# Shaping a minibinder against a bS18 acetyltransferase

The binding site on [ribosomal protein bS18]-alanine N-acetyltransferase from Gemmatimonadota poses a problem of mixed chemistry. Its strands display nonpolar side chains among glutamates and arginines, so a binder must cover greasy patches while leaving the neighboring charges with either water or a polar partner.

Target sequence: MTVIVRPAIDADIESVALIEQSSFSDPWPRPGFEPLVRAPRCMFIVAEEAPSEGVAGYSVARWVEDEAELLNIAVADEQRGKGIGGVMLDHVVRGLEERGIRHIFLEVRDSNTAARELYRSRGFRELSRRAGYYQRPTEDAIVLAWRRGG

Starting minibinder, 92 residues: MEYKIKYKGKEITFKDADSFVRALKEILREEGVKKSLSELRELLDSGVLEVYVNGKYQKNPFDKRKSTDPEAQEPAFILVVALLRLILEKEE

The predicted pose of the binder on its target:
Amino acid sequence: MTVIVRPAIDADIESVALIEQSSFSDPWPRPGFEPLVRAPRCMFIVAEEAPSEGVAGYSVARWVEDEAELLNIAVADEQRGKGIGGVMLDHVVRGLEERGIRHIFLEVRDSNTAARELYRSRGFRELSRRAGYYQRPTEDAIVLAWRRGG
Amino acid sequence: MEYKIKYKGKEITFKDADSFVRALKEILREEGVKKSLSELRELLDSGVLEVYVNGKYQKNPFDKRKSTDPEAQEPAFILVVALLRLILEKEE
């Protein structure tokens, strides 16, 4: 199985928005993605399994100075269980590290044990908790931080 | 994108995001904002710190992270990252 990770383009936005809608109960609206294709200090990538299969997942990270945030990472429902999330996360972390990023932050639902385990396996550690951050249903966010070197 | 900070009677304009976030981090350190979004919100609500992007006042940055407006989305991200860095410093 070959997963190709590449920068997102305008043509990907429809697929990205559909994955977002199926992945989150409070999805980012389609117009929120459009400006990210050319945004400064932004990594907006898509994953494809074989070029003819279409978009299997996407991720958005942004940075300023030496600090970054992983804003979104999602895999299409039918493509889950193939390690695509890990491939995208590794690509993003490596790309940010190459840009001199020293800290990467993210928020994740407390109940999302699969995502939390993935992040932990890649060196993200719990930093804090944001009570009632998520809606539908209301749930705490766990804030995780990755530090360069460990 | 043009950023402006009003803090303790002083006004500074920034033409780049890196200088802007460095100034924000220093202000948060000075004010002891290093635990929560609530502390940052109080600092903004009180008017001790005011942030402008392209002339637009930024009052509730955290509500704007999923905004379709790049001028709202960008400063929301920068404020959150500055806060999270300060929280991380406290834990170090």
């Amino acid at each position: 199985m070959t997963v190709i990770v590449r920068p997102a383009i305008d043509a990907d936005i429809e697929s990205v928005a559909l994955i977002e809608q199926s992945s989150f109960s409070d999805p980012w609206p389609r117009p929120g993605f459009e400006p990210l294709v050319r945004a400064p200090r932004c990594m907006f990538i898509v994953a494809e399994e074989a070029p003819s299969e279409g978009v299997a997942g996407y991720s958005v990270a942004r940075w300023v100075e030496d600090e970054a945030e992983l804003l979104n990472i999602a895999v299409a429902d039918e493509q889950r269980g193939k390690g695509i999330g890990g491939v995208m996360l590794d690509h993003v972390v490596r790309g940010l590290e190459e840009r001199g990023i020293r800290h990467i932050f993210l928020e994740v639902r407390d109940s999302n044990t699969a995502a939390r385990e993935l992040y932990r396996s890649r060196g993200f550690r719990e930093l804090s908790r944001r009570a009632g951050y998520y809606q539908r249903p209301t749930e705490d966010a766990i804030v995780l931080a990755w530090r360069r070197g460990g | 994108m043009e950023y402006k900070i009003k803090y303790k009677g002083k006004e500074i304009t920034f033409k780049d995001a890196d200088s802007f976030v460095r100034a924000l981090k220093e202000i948060l350190r000075e004010e002891g904002v290093k635990k929560s979004l609530s502390e940052l919100r109080e600092l903004l609500d009180s008017g001790v710190l005011e942030v402008y992007v392209n002339g637009k006042y930024q009052k509730n940055p955290f509500d704007k992270r999923k905004s379709t407006d790049p001028e709202a989305q960008e400063p929301a991200f920068i404020l959150v990252v500055a806060l999270l860095r300060l929280i991380l410093e406290k834990e170090e």

The binder lays helix 3 across these strands, flanked by contacts from helix 1, helix 2 and a loop. Each design alters the current lead, which at first is this starting sequence. All structures and binding outcomes here come from computation, not from experiment.

## Y3D and F77V

With Y3D and F77V, predicted binding is far weaker. In the lead, Phe77 on helix 3 rests against the target's Arg62, Trp63, Val64 and Glu69, while Tyr3 on strand 1 only grazes target Arg41. The variant cannot be placed reliably. Valine probably covers too little of the surface that the ring spans, though the changes are not tested separately.

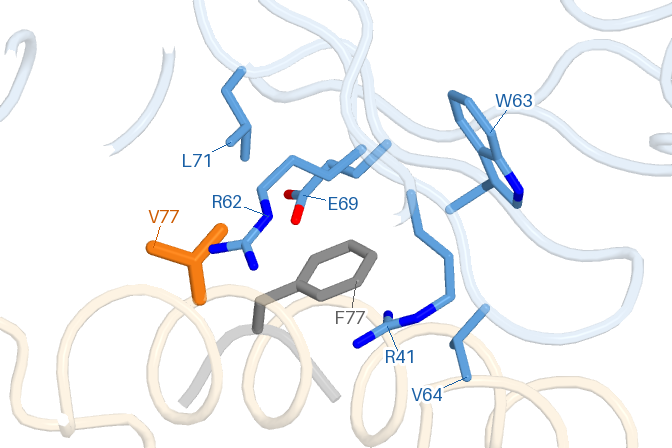
F77V overlaid on the lead's pose, with the old side chain gray, the new one orange, and target residues including Arg62, Trp63 and Val64 blue. Only one of the repeated predictions is pictured each time, with dashes for its possible hydrogen bonds; the description keeps to bonds found in a majority of the models.

## E74D and L84A

Pairing E74D with L84A makes predicted binding much weaker. On the lead's helix 3, Glu74 forms salt bridges with target Arg41 and Arg62, and Leu84 covers target Phe105 and Val143. Both replacements are shorter, and no trustworthy pose emerges. Either reduced reach or lost nonpolar contact could be responsible.

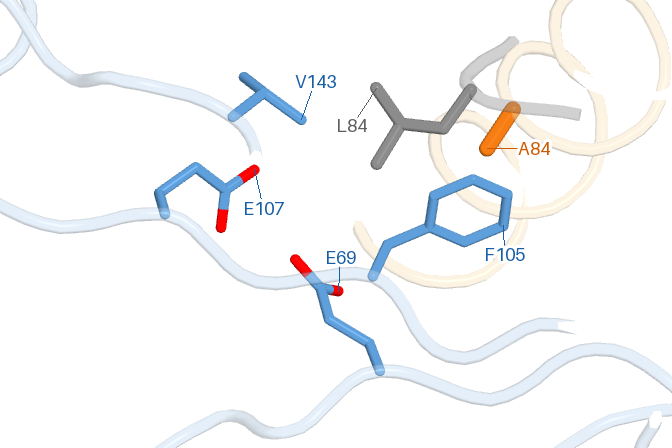
L84A superimposed on the lead's pose beside target Phe105 and Val143.

## R65W, I78K and E91D

Predicted binding is far weaker after R65W, I78K and E91D. The lead's loop residue Arg65 pairs with target Glu69 and Glu107 and hydrogen-bonds to Tyr133. On helix 3, Ile78 meets target Val64, and Glu91 brushes target Leu127. The new pose is uncertain, but tryptophan cannot form those salt bridges, and lysine brings a charge to a nonpolar contact.

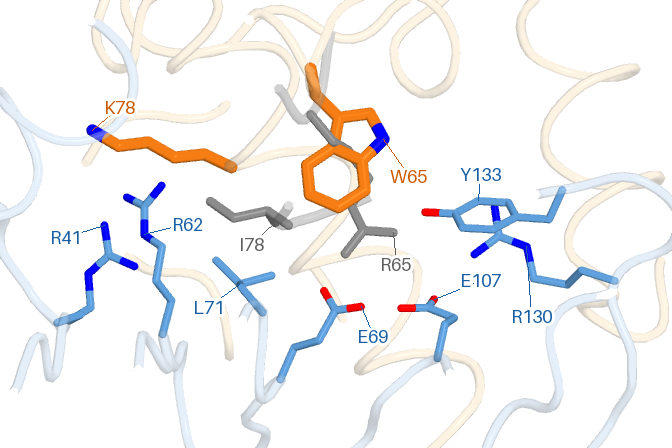
R65W and I78K laid onto the lead's pose, with target Arg62, Glu69, Glu107 and Tyr133.

## Y3W, R65Q and Q73H

Y3W, R65Q and Q73H together give much weaker predicted binding. Binder Gln65 touches target Gln135 instead of bridging the glutamates, Trp3 finds no lasting partner, and His73 on helix 3 leans on target Trp28, which glutamine only skimmed. The binder shifts, gaining backbone hydrogen bonds to target Arg130 and Tyr133 but leaving Pro31 and Pro35. Losing Arg65 may release an anchor, although the other changes could contribute.

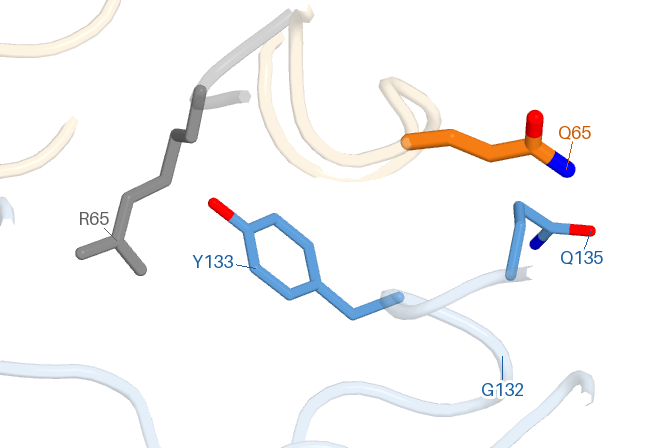
R65Q near target Gly132, Tyr133 and Gln135, with the old binder laid onto the new pose.

## D18R and Q73D

The design carrying D18R and Q73D is predicted to bind far more weakly. In the lead, Asp18 on helix 1 hydrogen-bonds to the backbone of target Glu65, and Gln73 lightly touches target Trp28, Gly32, Leu36 and Arg62. Reversing one charge and adding another could upset both regions, but there is no dependable pose to confirm this.

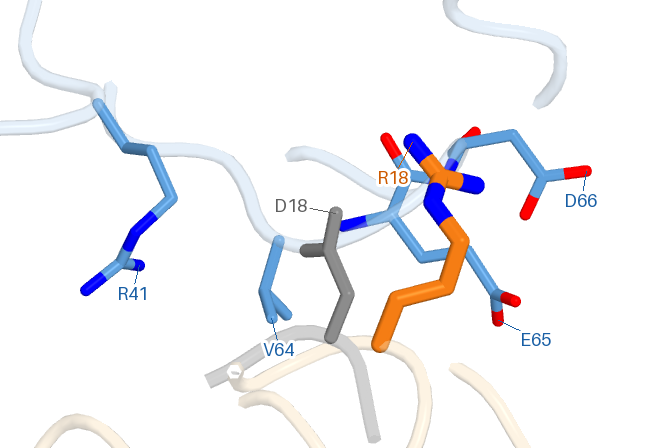
D18R overlaid on the lead's pose near target Val64, Glu65 and Asp66.

## D18E, K34P and T68V

D18E, K34P and T68V leave predicted binding about the same. Binder Glu18 stays against target Glu65 but loses the backbone hydrogen bond, suggesting that this bond is dispensable. In the binder's loops, Val68 keeps target Pro31 and adds Pro29, while position 34 has no steady partner before or after. Binder Arg85 also gains contacts with target His103 and Phe105, without net benefit. The starting design remains the lead.

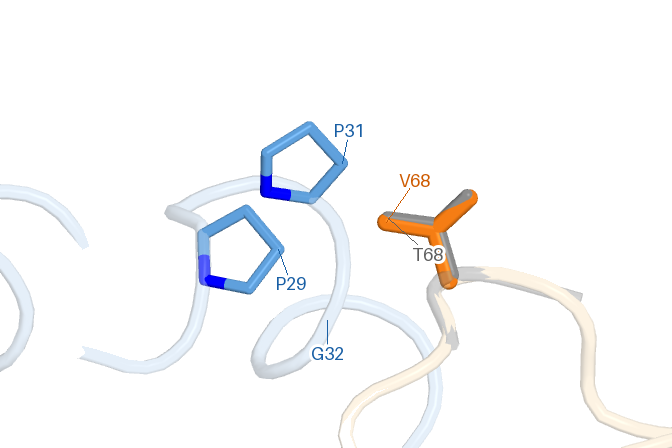
T68V beside target Pro29, Pro31 and Gly32.

## V21Y and E74D

With V21Y and E74D, predicted binding is stronger, and this design becomes the current lead. Tyr21 on helix 1 keeps valine's contacts with target Val64 and Glu65 and extends to Glu67. Binder Asp74 retains both salt bridges. Elsewhere, binder Tyr3 and Ala17 engage target Arg41, while Lys25 loses its bridge to target Glu67.

The ring's wider coverage may help, as may a closer fit around the shorter acid. Because Asp74 is tolerated here, L84A becomes the likelier cause of the earlier loss with E74D.

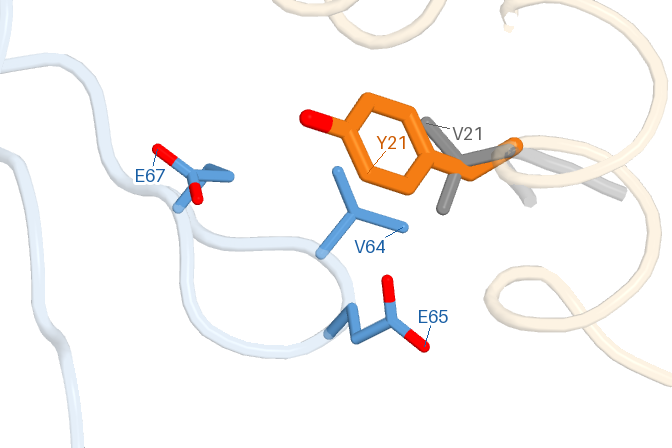
V21Y against target Val64, Glu65 and Glu67.

## L37E and R85Y

L37E and R85Y make predicted binding far weaker than the new lead's. On helix 2, Glu37 trades leucine's packing against target Arg130 and Tyr133 for a salt bridge to Arg130. On helix 3, Tyr85 still touches target Glu67 and His103 but lacks arginine's bridge to Glu67. The binder moves, losing the Tyr3 and Ala17 contacts with target Arg41 and the Lys25 bridge to target Glu65. A new ion pair evidently need not repay what is lost around it.

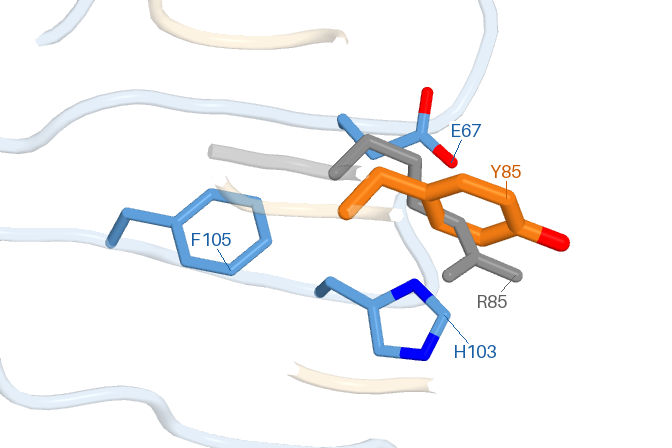
R85Y beside target Glu67, His103 and Phe105.

## R22K, F77N and R85Y

Much weaker predicted binding follows R22K, F77N and R85Y, and the variant has no reliable placement. Lysine preserves the charge with which Arg22 on helix 1 pairs with target Glu65. The other changes look more disruptive, removing the binder's Phe77 ring and its Arg85 charge. Both positions have now been altered in repeated large losses, though never alone.

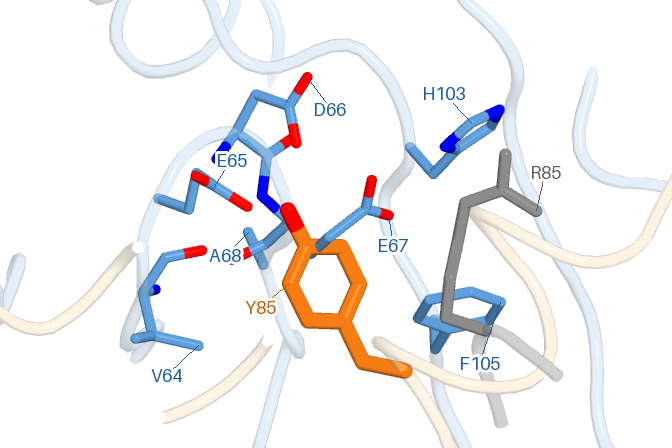
R85Y superimposed on the lead's pose near target Glu67, His103 and Phe105.

## T68A and L84K

Predicted binding is essentially unchanged by T68A and L84K. Binder Ala68 touches target Pro31 as threonine does. Lys84 keeps leucine's contact with target Phe105, touches Val143 and forms salt bridges with Glu69 and Glu107. It also approaches target Arg130, so repulsion and the cost of shedding water may cancel the gain. The lead stays as it is.

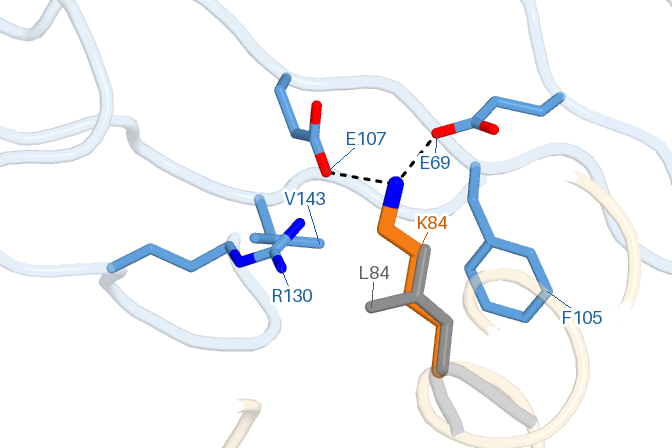
L84K among target Glu69, Phe105, Glu107, Arg130 and Val143.

## F62M, T68A and V80N

F62M, T68A and V80N yield stronger predicted binding, and all three are carried forward. On helix 3, Val80 scarcely reaches target Glu69 and Glu107, whereas Asn80 hydrogen-bonds to both and to Arg130. A neutral amide can donate to acids and accept from arginine, which suits this mixed cluster. Binder Ala68 keeps target Pro31, and loop position 62 has no steady target contact in either form. V80N is therefore the likeliest contributor, although no design isolates it.

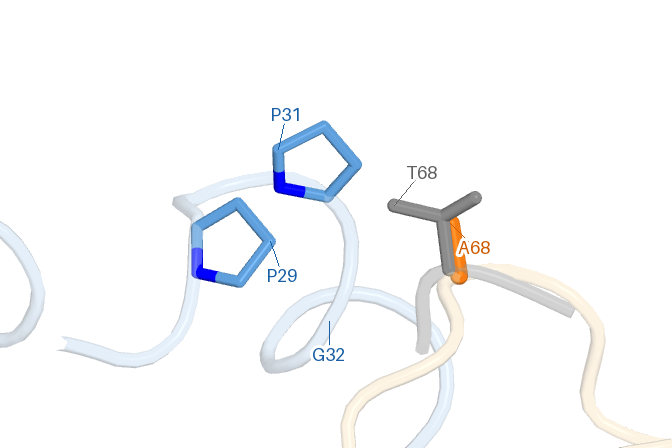
T68A next to target Pro29, Pro31 and Gly32.

## A68T and L84R

After A68T and L84R, predicted binding is weaker. Binder Thr68 adds target Pro29 and Gly32 to its Pro31 contact. Arg84 retains packing against target Phe105 and Val143 and bridges to Glu69 and Glu107, but sits near the like charge of Arg130. Meanwhile, binder Asn80 loses its bonds to target Glu69 and Arg130, and Leu37 leaves target Tyr133. Arginine may be competing with Asn80 for the same partners.

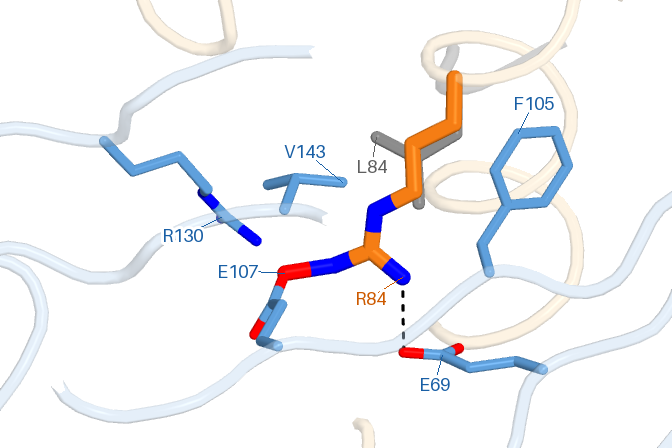
L84R with target Glu69, Phe105, Glu107 and Arg130.

## Y21H and R22Y

Y21H and R22Y bring no appreciable change in predicted binding and are not kept. Binder His21 covers the same target residues as tyrosine and adds a hydrogen bond to Glu65. Tyr22 gives up arginine's salt bridge to target Glu65 but bonds to it through the backbone. These exchanges on helix 1 appear to balance.

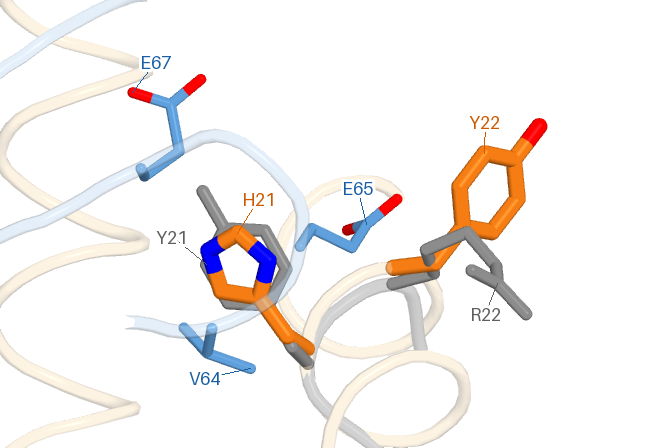
Y21H and R22Y alongside target Val64, Glu65 and Glu67.

## P70L and E92R

With P70L and E92R, predicted binding holds roughly level, so the lead stands. Leu70 on helix 3 meets target Pro35 just as proline does. At the binder's terminus, Arg92 replaces a salt bridge to target Arg147 with a nearby like charge. The contacts do not explain why this is tolerated, though a mobile chain end might soften the repulsion.

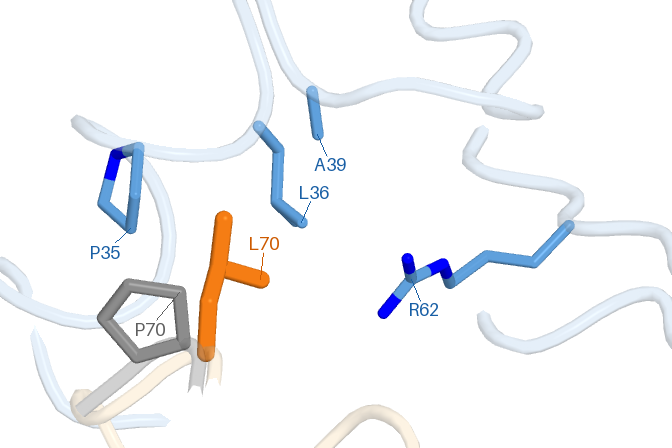
P70L near target Pro35, Leu36 and Ala39.

## L84R, I87S and E92D

The combination of L84R, I87S and E92D weakens predicted binding. Binder Arg84 keeps the nonpolar contacts and pairs with target Glu107, but again lies near Arg130, and Asn80 again loses its bond to target Glu69. Ser87 on helix 3 hardly reaches target Leu127, which isoleucine covers, and Asp92 loses target Arg147. Binder Val81 also leaves target Val64. The recurring disturbance of Asn80 points toward Arg84, though the shortened side chains may share the blame.

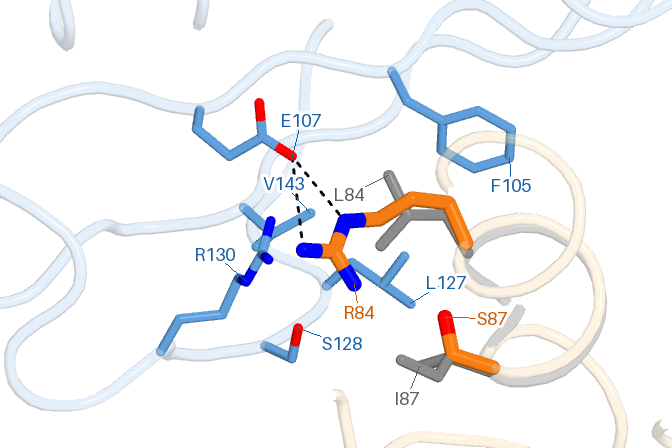
L84R and I87S with target Phe105, Glu107, Leu127 and Arg130.

## The resulting design

The best design overall carries V21Y, F62M, T68A, E74D and V80N, and its predicted binding is far stronger than that of the start, with a confidently modelled interface.

Final sequence: MEYKIKYKGKEITFKDADSFYRALKEILREEGVKKSLSELRELLDSGVLEVYVNGKYQKNPMDKRKSADPEAQDPAFILNVALLRLILEKEE

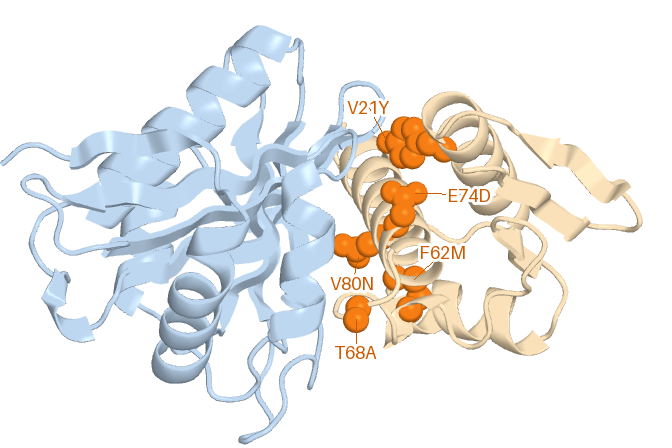
The whole final complex, with the target pale blue, the binder pale orange, and side chains that differ from the start as orange spheres.

## What this target wants from a binder

The predictions favor a helix 3 with substantial nonpolar side chains: Phe77 and Ile78 over the region of target Val64, and Leu84, Ile87 and Leu88 across the patch formed by target Phe105, Val143 and Leu127. On helix 1, they favor a ring at position 21, either tyrosine or histidine.

Around this packing, the favored polar groups match their local partners. An acid at binder position 74 meets target Arg41 and Arg62, Arg85 meets target Glu67, and Arg65 meets target Glu69 and Glu107. Neutral Asn80 links those last two acids and target Arg130. Binder positions 68, 70 and 92 appear more permissive.

Since changes come in groups, the cautions remain inferences. The predictions argue against shrinking binder Phe77 or Leu84, removing the charge of Arg65 or Arg85, and adding charge at positions 37, 73 or 78. Lysine is tolerated at position 84 alongside Val80, but arginine there is disfavored alongside Asn80, where extra salt bridges seem to come at the expense of existing hydrogen bonds.